# Reshaping a Nanobody Against a Bacterial Glutathione S-Transferase N-Terminal Domain-Containing Protein

Target, a bacterial glutathione S-transferase N-terminal domain-containing protein: MKLIGTYFSPFARRVGVALNVLDIGFEHDPLNGYTEAARADLLNPVGKVPVLELDDGTRLIDSGAILDFLDERVGPERALAPRFGAPRQAMLQLAAIATTIYEKTTARYAEEHRADNGTQADLIDRYRTQTLNGFTALDEVVRSGGPIRSTALNLATITAVVAYDYAQATHPDLDLGSHARALSAVAASVADHPAFARTRP

Starting nanobody, numbered sequentially along the chain as shown: EVQLLESGGGLVQPGGSLRLSCAASGRAISYLVMAWFRQAPGKERELVSEIGTDGSTAYADSVKGRFTISRDNSKNTLYLQMNSLKPEDTAVYYCNALDWSPTTDDTYWGQGTLVTVSS

The two are predicted to dock like this:
């Protein structure tokens, strides 16, 4: 398997961490979809990154769809999310909060780095609010004894830590070490875990 | 239904030791992610230590090297050995279990045991 996408992207890093947790061997091509758009456009109809290229040449896109494929492939005992029912629904909702966080932090980053002077302050404020509220919710999950745990590398833990690390790197003004102390401790506990360390941007 | 009962709290002088126990019933703890949390007066509840189903452990930075989490599957009991206790360790300590059950709320709490570290 080959994972195509820079680990600076939380979308690509999430897949890299998942592959490592599942003990699936892969090659990494750190393609930057922003600066190498022509190559990304040749990989799939919408030029999307990350791409997981299978050994038969099949190319999968969208980090969520890729992780769902990996869970089906490894089977329910090894999967990152429960197979069905209310536990699966709950896990997917926690992951959705975490993916929304890095969707908003990447949108904020892009807005702040526009080539023109058209940065929209109302959008920045909205993205910042959504990011902080999302991290508050994930922090409460840790404090309430939920499934985001440094000793449980499930779909929610992986996605939350990747979202946390991205936000810390791109928006240190959020002060997440103080704002989301319990989640910060989870991220710190797994930082040297091989699955996360091998995917550092 | 998992039930958790903590014991072993009490008053101890700084530098002393205590061992907390959490007796579990309703499910074998080998299938649970087990943890100790604590809440000091006026503070938010915080994770102290956890042990995964694979036996992996994690500790809050404030307790590393002083506290040891362990379990005895034959007694269905989780332990926290607390050494070199400091006044800032004063809190109610809660046992917590995360269950993979597909049907309901999959986290369980004990009622807590008070640890007071005071000269």
């Amino acid at each position: 398997m080959k994972l195509i996408g820079t680990y600076f992207s939380p979308f690509a890093r999430r897949v890299g961490v998942a592959l490592n947790v599942l003990d699936i061997g892969f090659e990494h091509d750190p393609l930057n979809g922003y600066t190498e758009a022509a190559r990304a456009d040749l990989l799939n109809p919408v030029g999307k990154v990350p791409v997981l290229e299978l050994d038969d040449g099949t190319r999968l896109i969208d980090s969520g769809a890729i992780l769902d494929f990996l869970d089906e492939r490894v089977g329910p005992e090894r999967a990152l999310a429960p197979r069905f029912g209310a536990p699966r629904q709950a896990m997917l909702q926690l992951a959705a909060i975490a993916t929304t966080i890095y969707e908003k932090t990447t949108a904020r980053y892009a807005e702040e780095h526009r080539a023109d002077n058209g940065t929209q302050a109302d959008l920045i404020d909205r993205y910042r609010t959504q990011t902080l509220n999302g991290f508050t919710a994930l922090d409460e999950v840790v404090r309430s004894g939920g499934p985001i745990r440094s000793t449980a590398l499930n779909l929610a833990t992986i996605t939350a830590v990747v979202a946390y690390d991205y936000a810390q790197a791109t928006h240190p003004d959020l002060d997440l070490g103080s704002h989301a102390r319990a989640l910060s401790a989870v991220a710190a506990s797994v930082a040297d875990h091989p699955a996360f360390a091998r995917t550092r941007p | 239904e998992v039930q958790l009962l903590e014991s072993g709290g009490g008053l101890v002088q700084p530098g002393g030791s205590l061992r907390l126990s959490c007796a579990a019933s309703g499910r074998a703890i080998s299938y649970l992610v087990m943890a100790w949390f604590r809440q000091a007066p006026g503070k938010e509840r915080e994770l102290v230590s956890e042990i995964g189903t694979d036996g992996s452990t994690a500790y809050a930075d404030s307790v590393k090297g002083r506290f040891t989490i362990s379990r005895d599957n034959s007694k269905n009991t989780l332990y926290l050995q607390m050494n070199s206790l400091k006044p800032e360790d004063t809190a109610v300590y809660y046992c917590n279990a995360l269950d993979w059950s597909p049907t309901t709320d999959d986290t369980y709490w004990g009622q807590g045991t008070l640890v007071t570290v005071s000269s």

Every structure and binding outcome below comes from a structure prediction model; none was measured in a laboratory.

## Valine 33 to phenylalanine

What happens when valine 33, in the nanobody's CDR1, becomes the larger, aromatic phenylalanine? The changed design is more likely to bind, by the model. Valine only grazes the target's Arg149 and Thr151. Phenylalanine rests against both and reaches the target's Ala152, while its backbone hydrogen-bonds to Arg149. The larger side chain probably helps by covering more of this loop. The change is kept, so the baseline now carries Phe33.

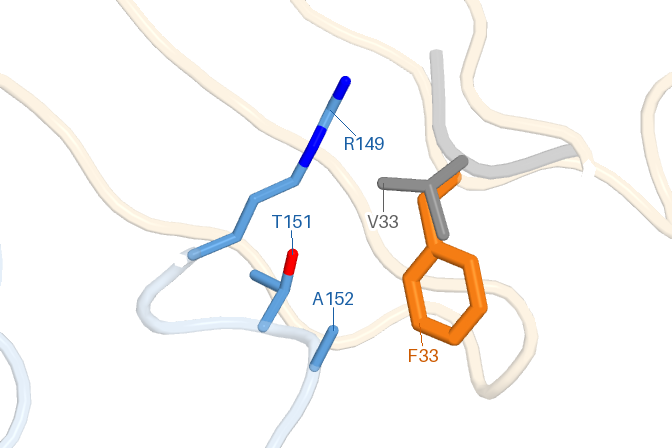
Valine 33 to phenylalanine in close-up, old side chain gray and new one orange, with the target's Arg149, Thr151 and Ala152 in blue. Here and below, any dashes link polar atoms that lie close in one sampled model; the text counts only contacts that most of the models share.

## Tryptophan 100 to leucine

Tryptophan 100 sits in CDR3, the nanobody's longest loop. Does trimming it to leucine help or hurt? This change is predicted to strengthen binding. Surprisingly, it does so with fewer contacts: tryptophan touches the target's Leu80, Ala81, Pro82, Met91 and Asn154, whereas leucine keeps only Met91. The contacts therefore don't explain the gain, though they do show that a smaller greasy side chain is tolerated here. Leu100 joins the baseline.

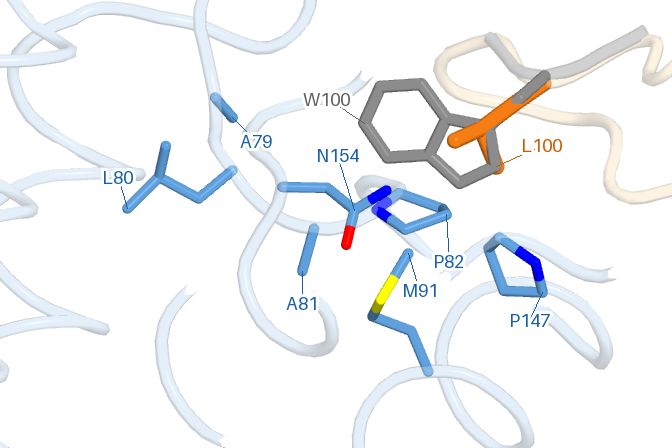
Tryptophan 100 to leucine, shown with the target's Leu80, Ala81, Pro82, Met91 and Asn154 among the residues drawn.

## Aspartate 105 to leucine

Further along CDR3, what if the negatively charged aspartate 105 becomes a greasy leucine? Again the design is more likely to bind, by the model. Aspartate leans on the target's Pro87 alone; leucine touches Pro87, Met91 and Pro147. Nearby, the binder's Leu100 gains Pro82 and Asn154, and Leu98 gains Gly146, although Phe33 gives up Arg149. A nonpolar side chain likely suits this mostly nonpolar patch better than a charged one. Leu105 enters the baseline.

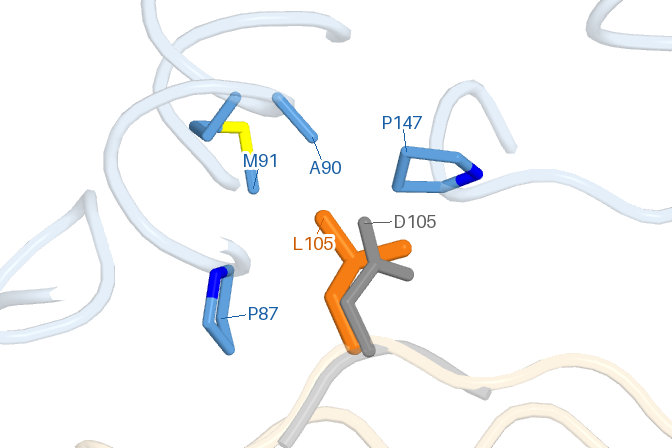
Aspartate 105 to leucine, with the target's Pro87, Ala90, Met91 and Pro147 drawn.

## Leucine 105 to phenylalanine

If a greasy residue sits at position 105, would a larger, aromatic one do better still? Phenylalanine is predicted to weaken binding relative to the baseline. It holds all three of leucine's contacts and adds the target's Ala90, yet the neighboring Leu100 loses Pro82, Met91 and Asn154, picking up only Pro147. The extra bulk may be displacing that neighbor. Leucine stays at 105.

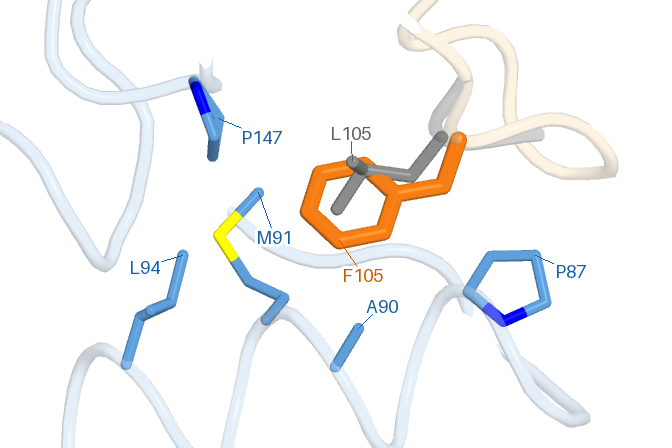
Leucine 105 to phenylalanine, with the target's Pro87, Ala90, Met91, Leu94 and Pro147 drawn.

## Leucine 105 to tryptophan

And tryptophan, larger again, at the same CDR3 position? By the model, this version is far less likely to bind than the baseline. Tryptophan itself touches more of the target than leucine does, adding Pro82 and Ala90 to Pro87, Met91 and Pro147. The binder's Leu100, however, loses its contacts with Pro82, Met91 and Asn154. As with phenylalanine, crowding is a plausible reason. The baseline is unchanged.

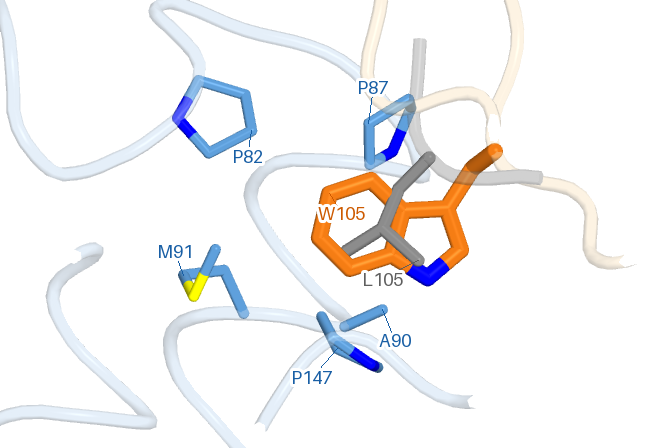
Leucine 105 to tryptophan, with the target's Pro82, Pro87, Ala90, Met91 and Pro147 drawn.

## Proline 102 to tyrosine

Proline 102 lies at the tip of CDR3. Can tyrosine, bigger and partly polar, take its place? The model expects a large loss of binding. Nothing in the listed contacts accounts for it: before and after, residue 102 rests on the target's Pro76 and Glu77 and shares a backbone-to-backbone hydrogen bond with Arg83. The cause stays open, and proline 102 remains in the baseline.

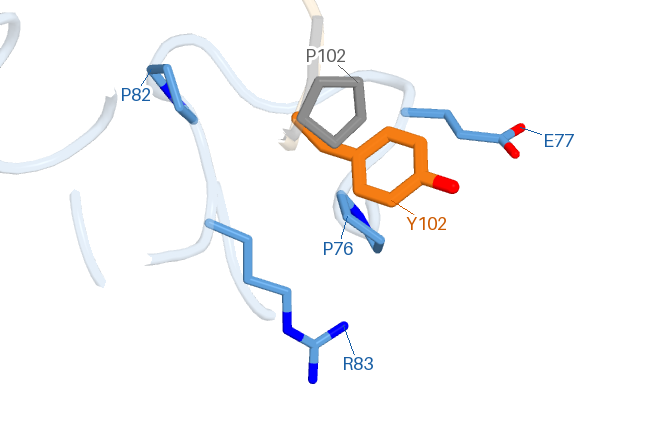
Proline 102 to tyrosine, with the target's Pro76, Glu77, Pro82 and Arg83 drawn.

## Leucine 98 to phenylalanine

Leucine 98, near the start of CDR3, is greasy already. What does an aromatic ring do there? This change is predicted to weaken binding. Phenylalanine keeps leucine's contacts with the target's Gly146, Pro147 and Arg149 and adds Ala152, while the binder's Glu50 also comes to rest on Arg149. In exchange, the binder's Thr107 loses its hydrogen bond to the backbone of Gly145. The larger ring may be disturbing its surroundings, but the contacts are mixed. Leucine 98 stays.

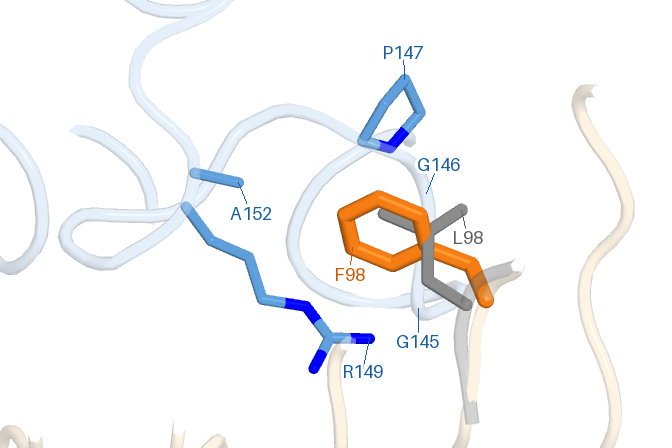
Leucine 98 to phenylalanine, with the target's Gly145, Gly146, Pro147, Arg149 and Ala152 drawn.

## Glutamate 50 to tyrosine

In CDR2, glutamate 50 carries a negative charge. Could tyrosine, neutral but still able to hydrogen-bond, stand in for it? The answer is a steep drop: the design is far less likely to bind, by the model. In the baseline, glutamate's side chain hydrogen-bonds to the target's Ser150 and Thr151, including their backbones, and rests against both. With tyrosine, the model finds no placement it trusts, so there are no new contacts to compare. Losing the compact, charged side chain is a likely reason. Glutamate 50 is retained.

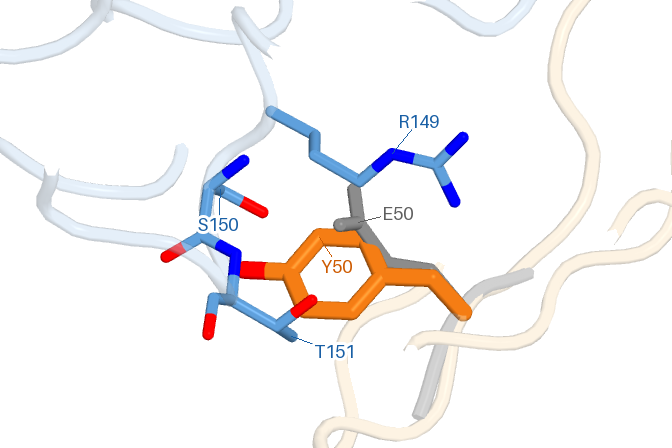
Glutamate 50 to tyrosine, the variant laid onto the earlier design's pose, with the target's Arg149, Ser150 and Thr151 drawn.

## Glutamate 50 to leucine

What if glutamate 50 gives way to leucine, closer to it in size but without charge or polarity? Binding is predicted to weaken greatly here too. Once more the model offers no dependable pose, and glutamate's hydrogen bonds to Ser150 and Thr151 of the target have no replacement that can be read from it. Leucine's side chain cannot form such bonds, which probably matters beside these polar residues. The baseline keeps its glutamate.

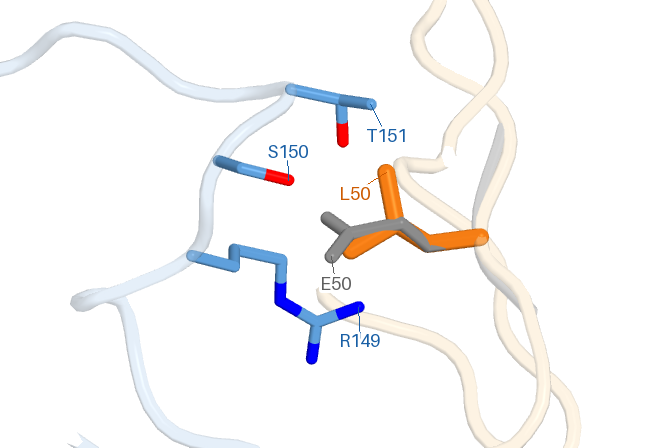
Glutamate 50 to leucine, the variant laid onto the earlier design's pose, with the target's Arg149, Ser150 and Thr151 drawn.

## Threonine 104 to serine

Threonine 104 is a small polar residue in CDR3. Does shaving it down to serine matter? By the model, the design is about as likely to bind as before. Both residues only brush the target's Pro82 and Pro87, so a small trim probably has little to disturb. The change is not carried forward.

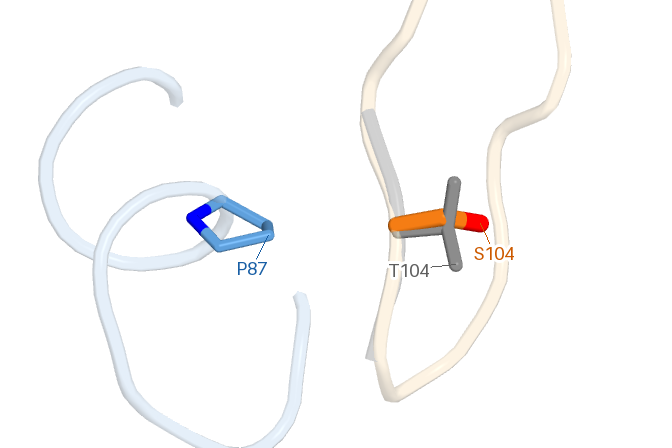
Threonine 104 to serine, with the target's Pro87 drawn.

## Threonine 104 to arginine

Would a long, positively charged arginine at position 104 make more of a difference? Predicted binding again holds roughly level. Arginine makes the same faint contact with the target's Pro82 and Pro87 as threonine does, so its added length and charge seem to find no partner. Threonine 104 stays in the baseline.

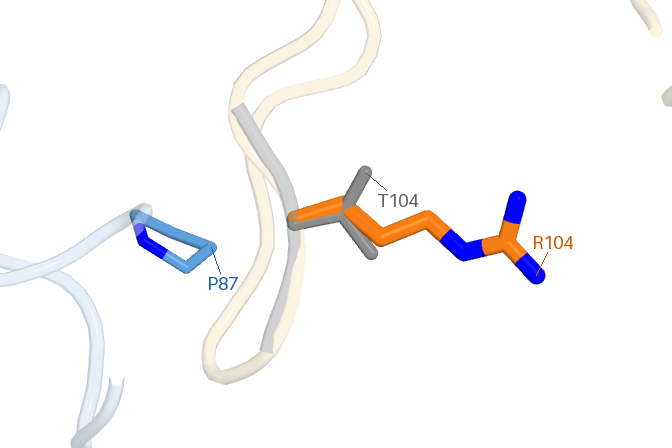
Threonine 104 to arginine, with the target's Pro87 drawn.

## Phenylalanine 33 to glutamine

Back in CDR1, can polar glutamine replace phenylalanine 33? It is predicted to weaken binding. In the current baseline, phenylalanine rests on the target's Thr151 and Ala152; glutamine keeps only Ala152. Swapping an aromatic side chain for a polar one likely costs nonpolar contact. Phenylalanine 33 remains.

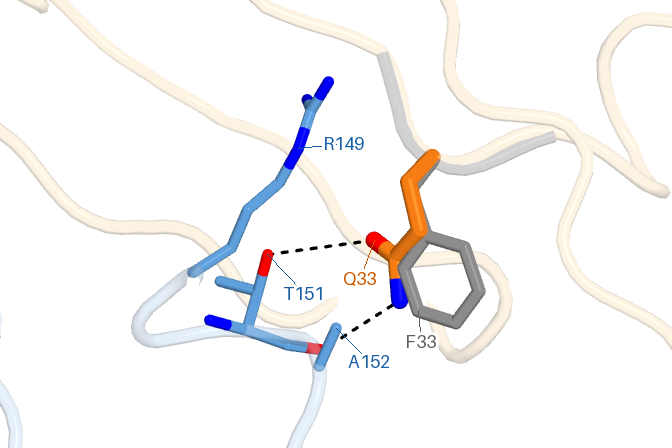
Phenylalanine 33 to glutamine, with the target's Arg149, Thr151 and Ala152 drawn.

## Alanine 35 to proline

Alanine 35, also in CDR1, is tiny. What does proline do in its place? The design becomes far less likely to bind, by the model. Alanine merely skims the target's Arg149, so lost contact at this residue hardly explains so large a fall. With proline, the model gives no pose firm enough to interpret. Alanine 35 stays.

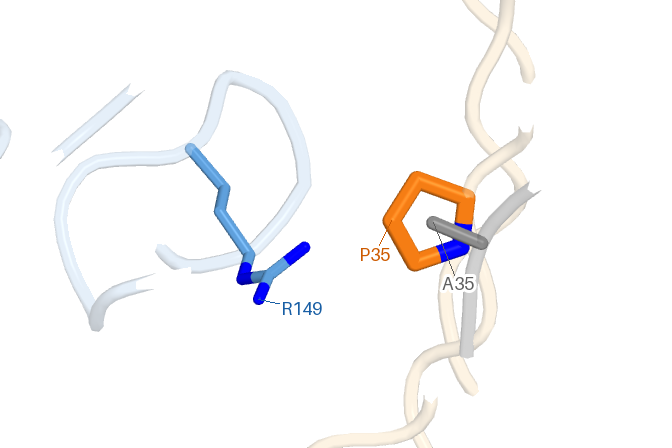
Alanine 35 to proline, with the target's Arg149 drawn.

## Serine 101 to asparagine

Does serine 101, in CDR3, gain anything from becoming the larger, still polar asparagine? The model sees essentially no difference in binding. Each residue makes only a passing contact with the target's Pro82, which probably leaves the swap little to act on. The baseline keeps serine.

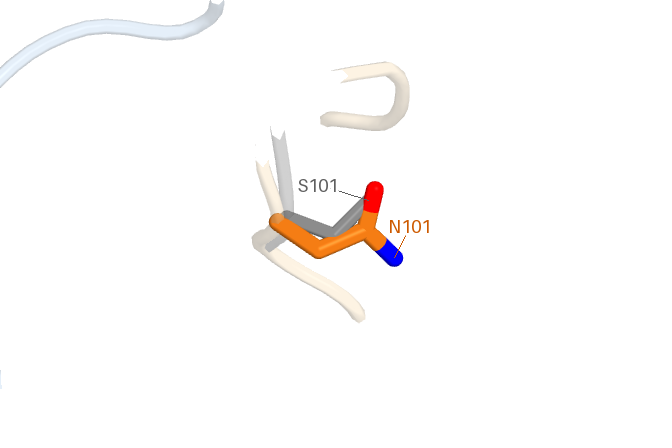
Serine 101 to asparagine, with no target residue close enough to be drawn.

## Threonine 107 to valine

Near the end of CDR3, threonine 107 can hydrogen-bond; valine, similar in size, cannot do so through its side chain. Is the bond needed? Predicted binding is about unchanged. Threonine's hydrogen bond to the backbone of the target's Gly145 disappears, but valine still rests on that glycine, and the binder's Phe33 regains contact with Arg149. Those kept and regained contacts may offset the loss. Threonine stays in the baseline.

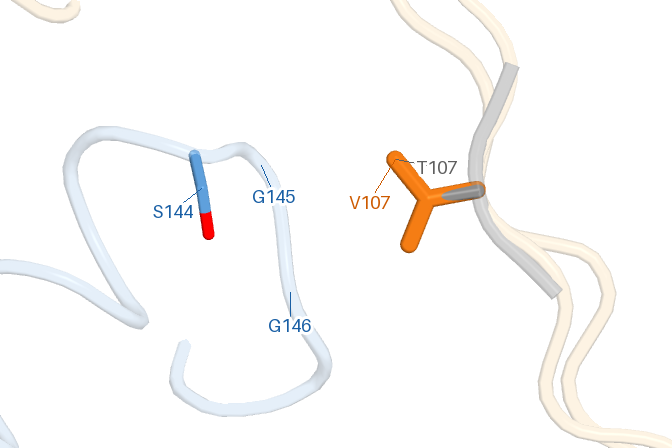
Threonine 107 to valine, with the target's Ser144, Gly145 and Gly146 drawn.

## Asparagine 96 to threonine

At the start of CDR3, can threonine, smaller but also polar, do the work of asparagine 96? This change is predicted to weaken binding severely. Asparagine hydrogen-bonds to the target's Arg149; threonine only skims it. Elsewhere in the binder, Glu44 no longer rests on Arg143, and Leu100 loses Pro82 and Met91. The missing hydrogen bond is a likely contributor, though not the only difference. Asparagine 96 stays.

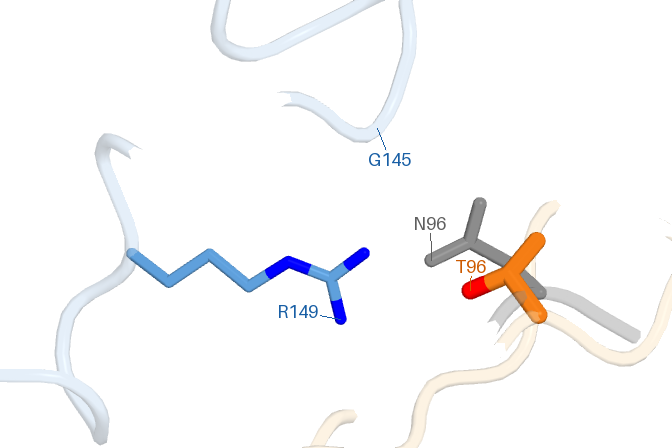
Asparagine 96 to threonine, with the target's Gly145 and Arg149 drawn.

## The design that remains

The overall best is the baseline with phenylalanine 33, leucine 100 and leucine 105. By the model, it is far more likely to bind than the starting nanobody, and its predicted interface is confident.

Final nanobody: EVQLLESGGGLVQPGGSLRLSCAASGRAISYLFMAWFRQAPGKERELVSEIGTDGSTAYADSVKGRFTISRDNSKNTLYLQMNSLKPEDTAVYYCNALDLSPTTLDTYWGQGTLVTVSS

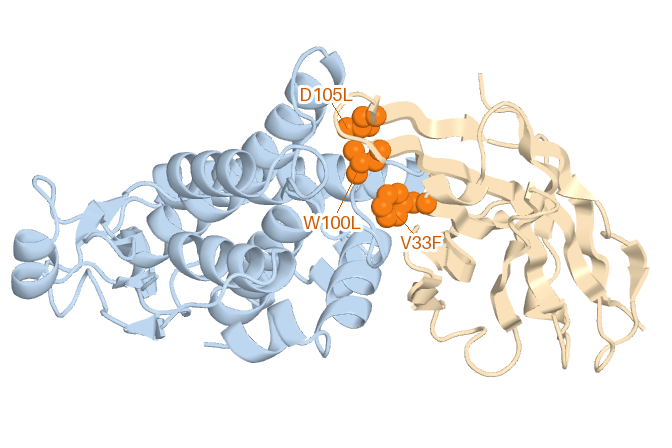
The whole final complex, target pale blue and binder pale orange, with the side chains that differ from the start as orange spheres.

## What this target wants from a binder

The predictions favor greasy side chains of moderate size in CDR3, facing the target's Pro82, Pro87, Met91 and Pro147. At 105, leucine beats aspartate, phenylalanine and tryptophan; at 100, it beats tryptophan; at 98, it beats phenylalanine. More contact at one residue is no guarantee of a better design. In CDR1, position 33 does suit an aromatic ring, which outdoes both valine and glutamine.

Around the target's Arg149, Ser150 and Thr151, polar chemistry matters. The predictions favor keeping glutamate at 50 and asparagine at 96, both of which hydrogen-bond there. Proline 102 and alanine 35 are also best left alone, at least against the replacements tried, for reasons the contacts don't reveal. Positions 101, 104 and 107 tolerate the changes tested, so they offer freedom rather than clear gains.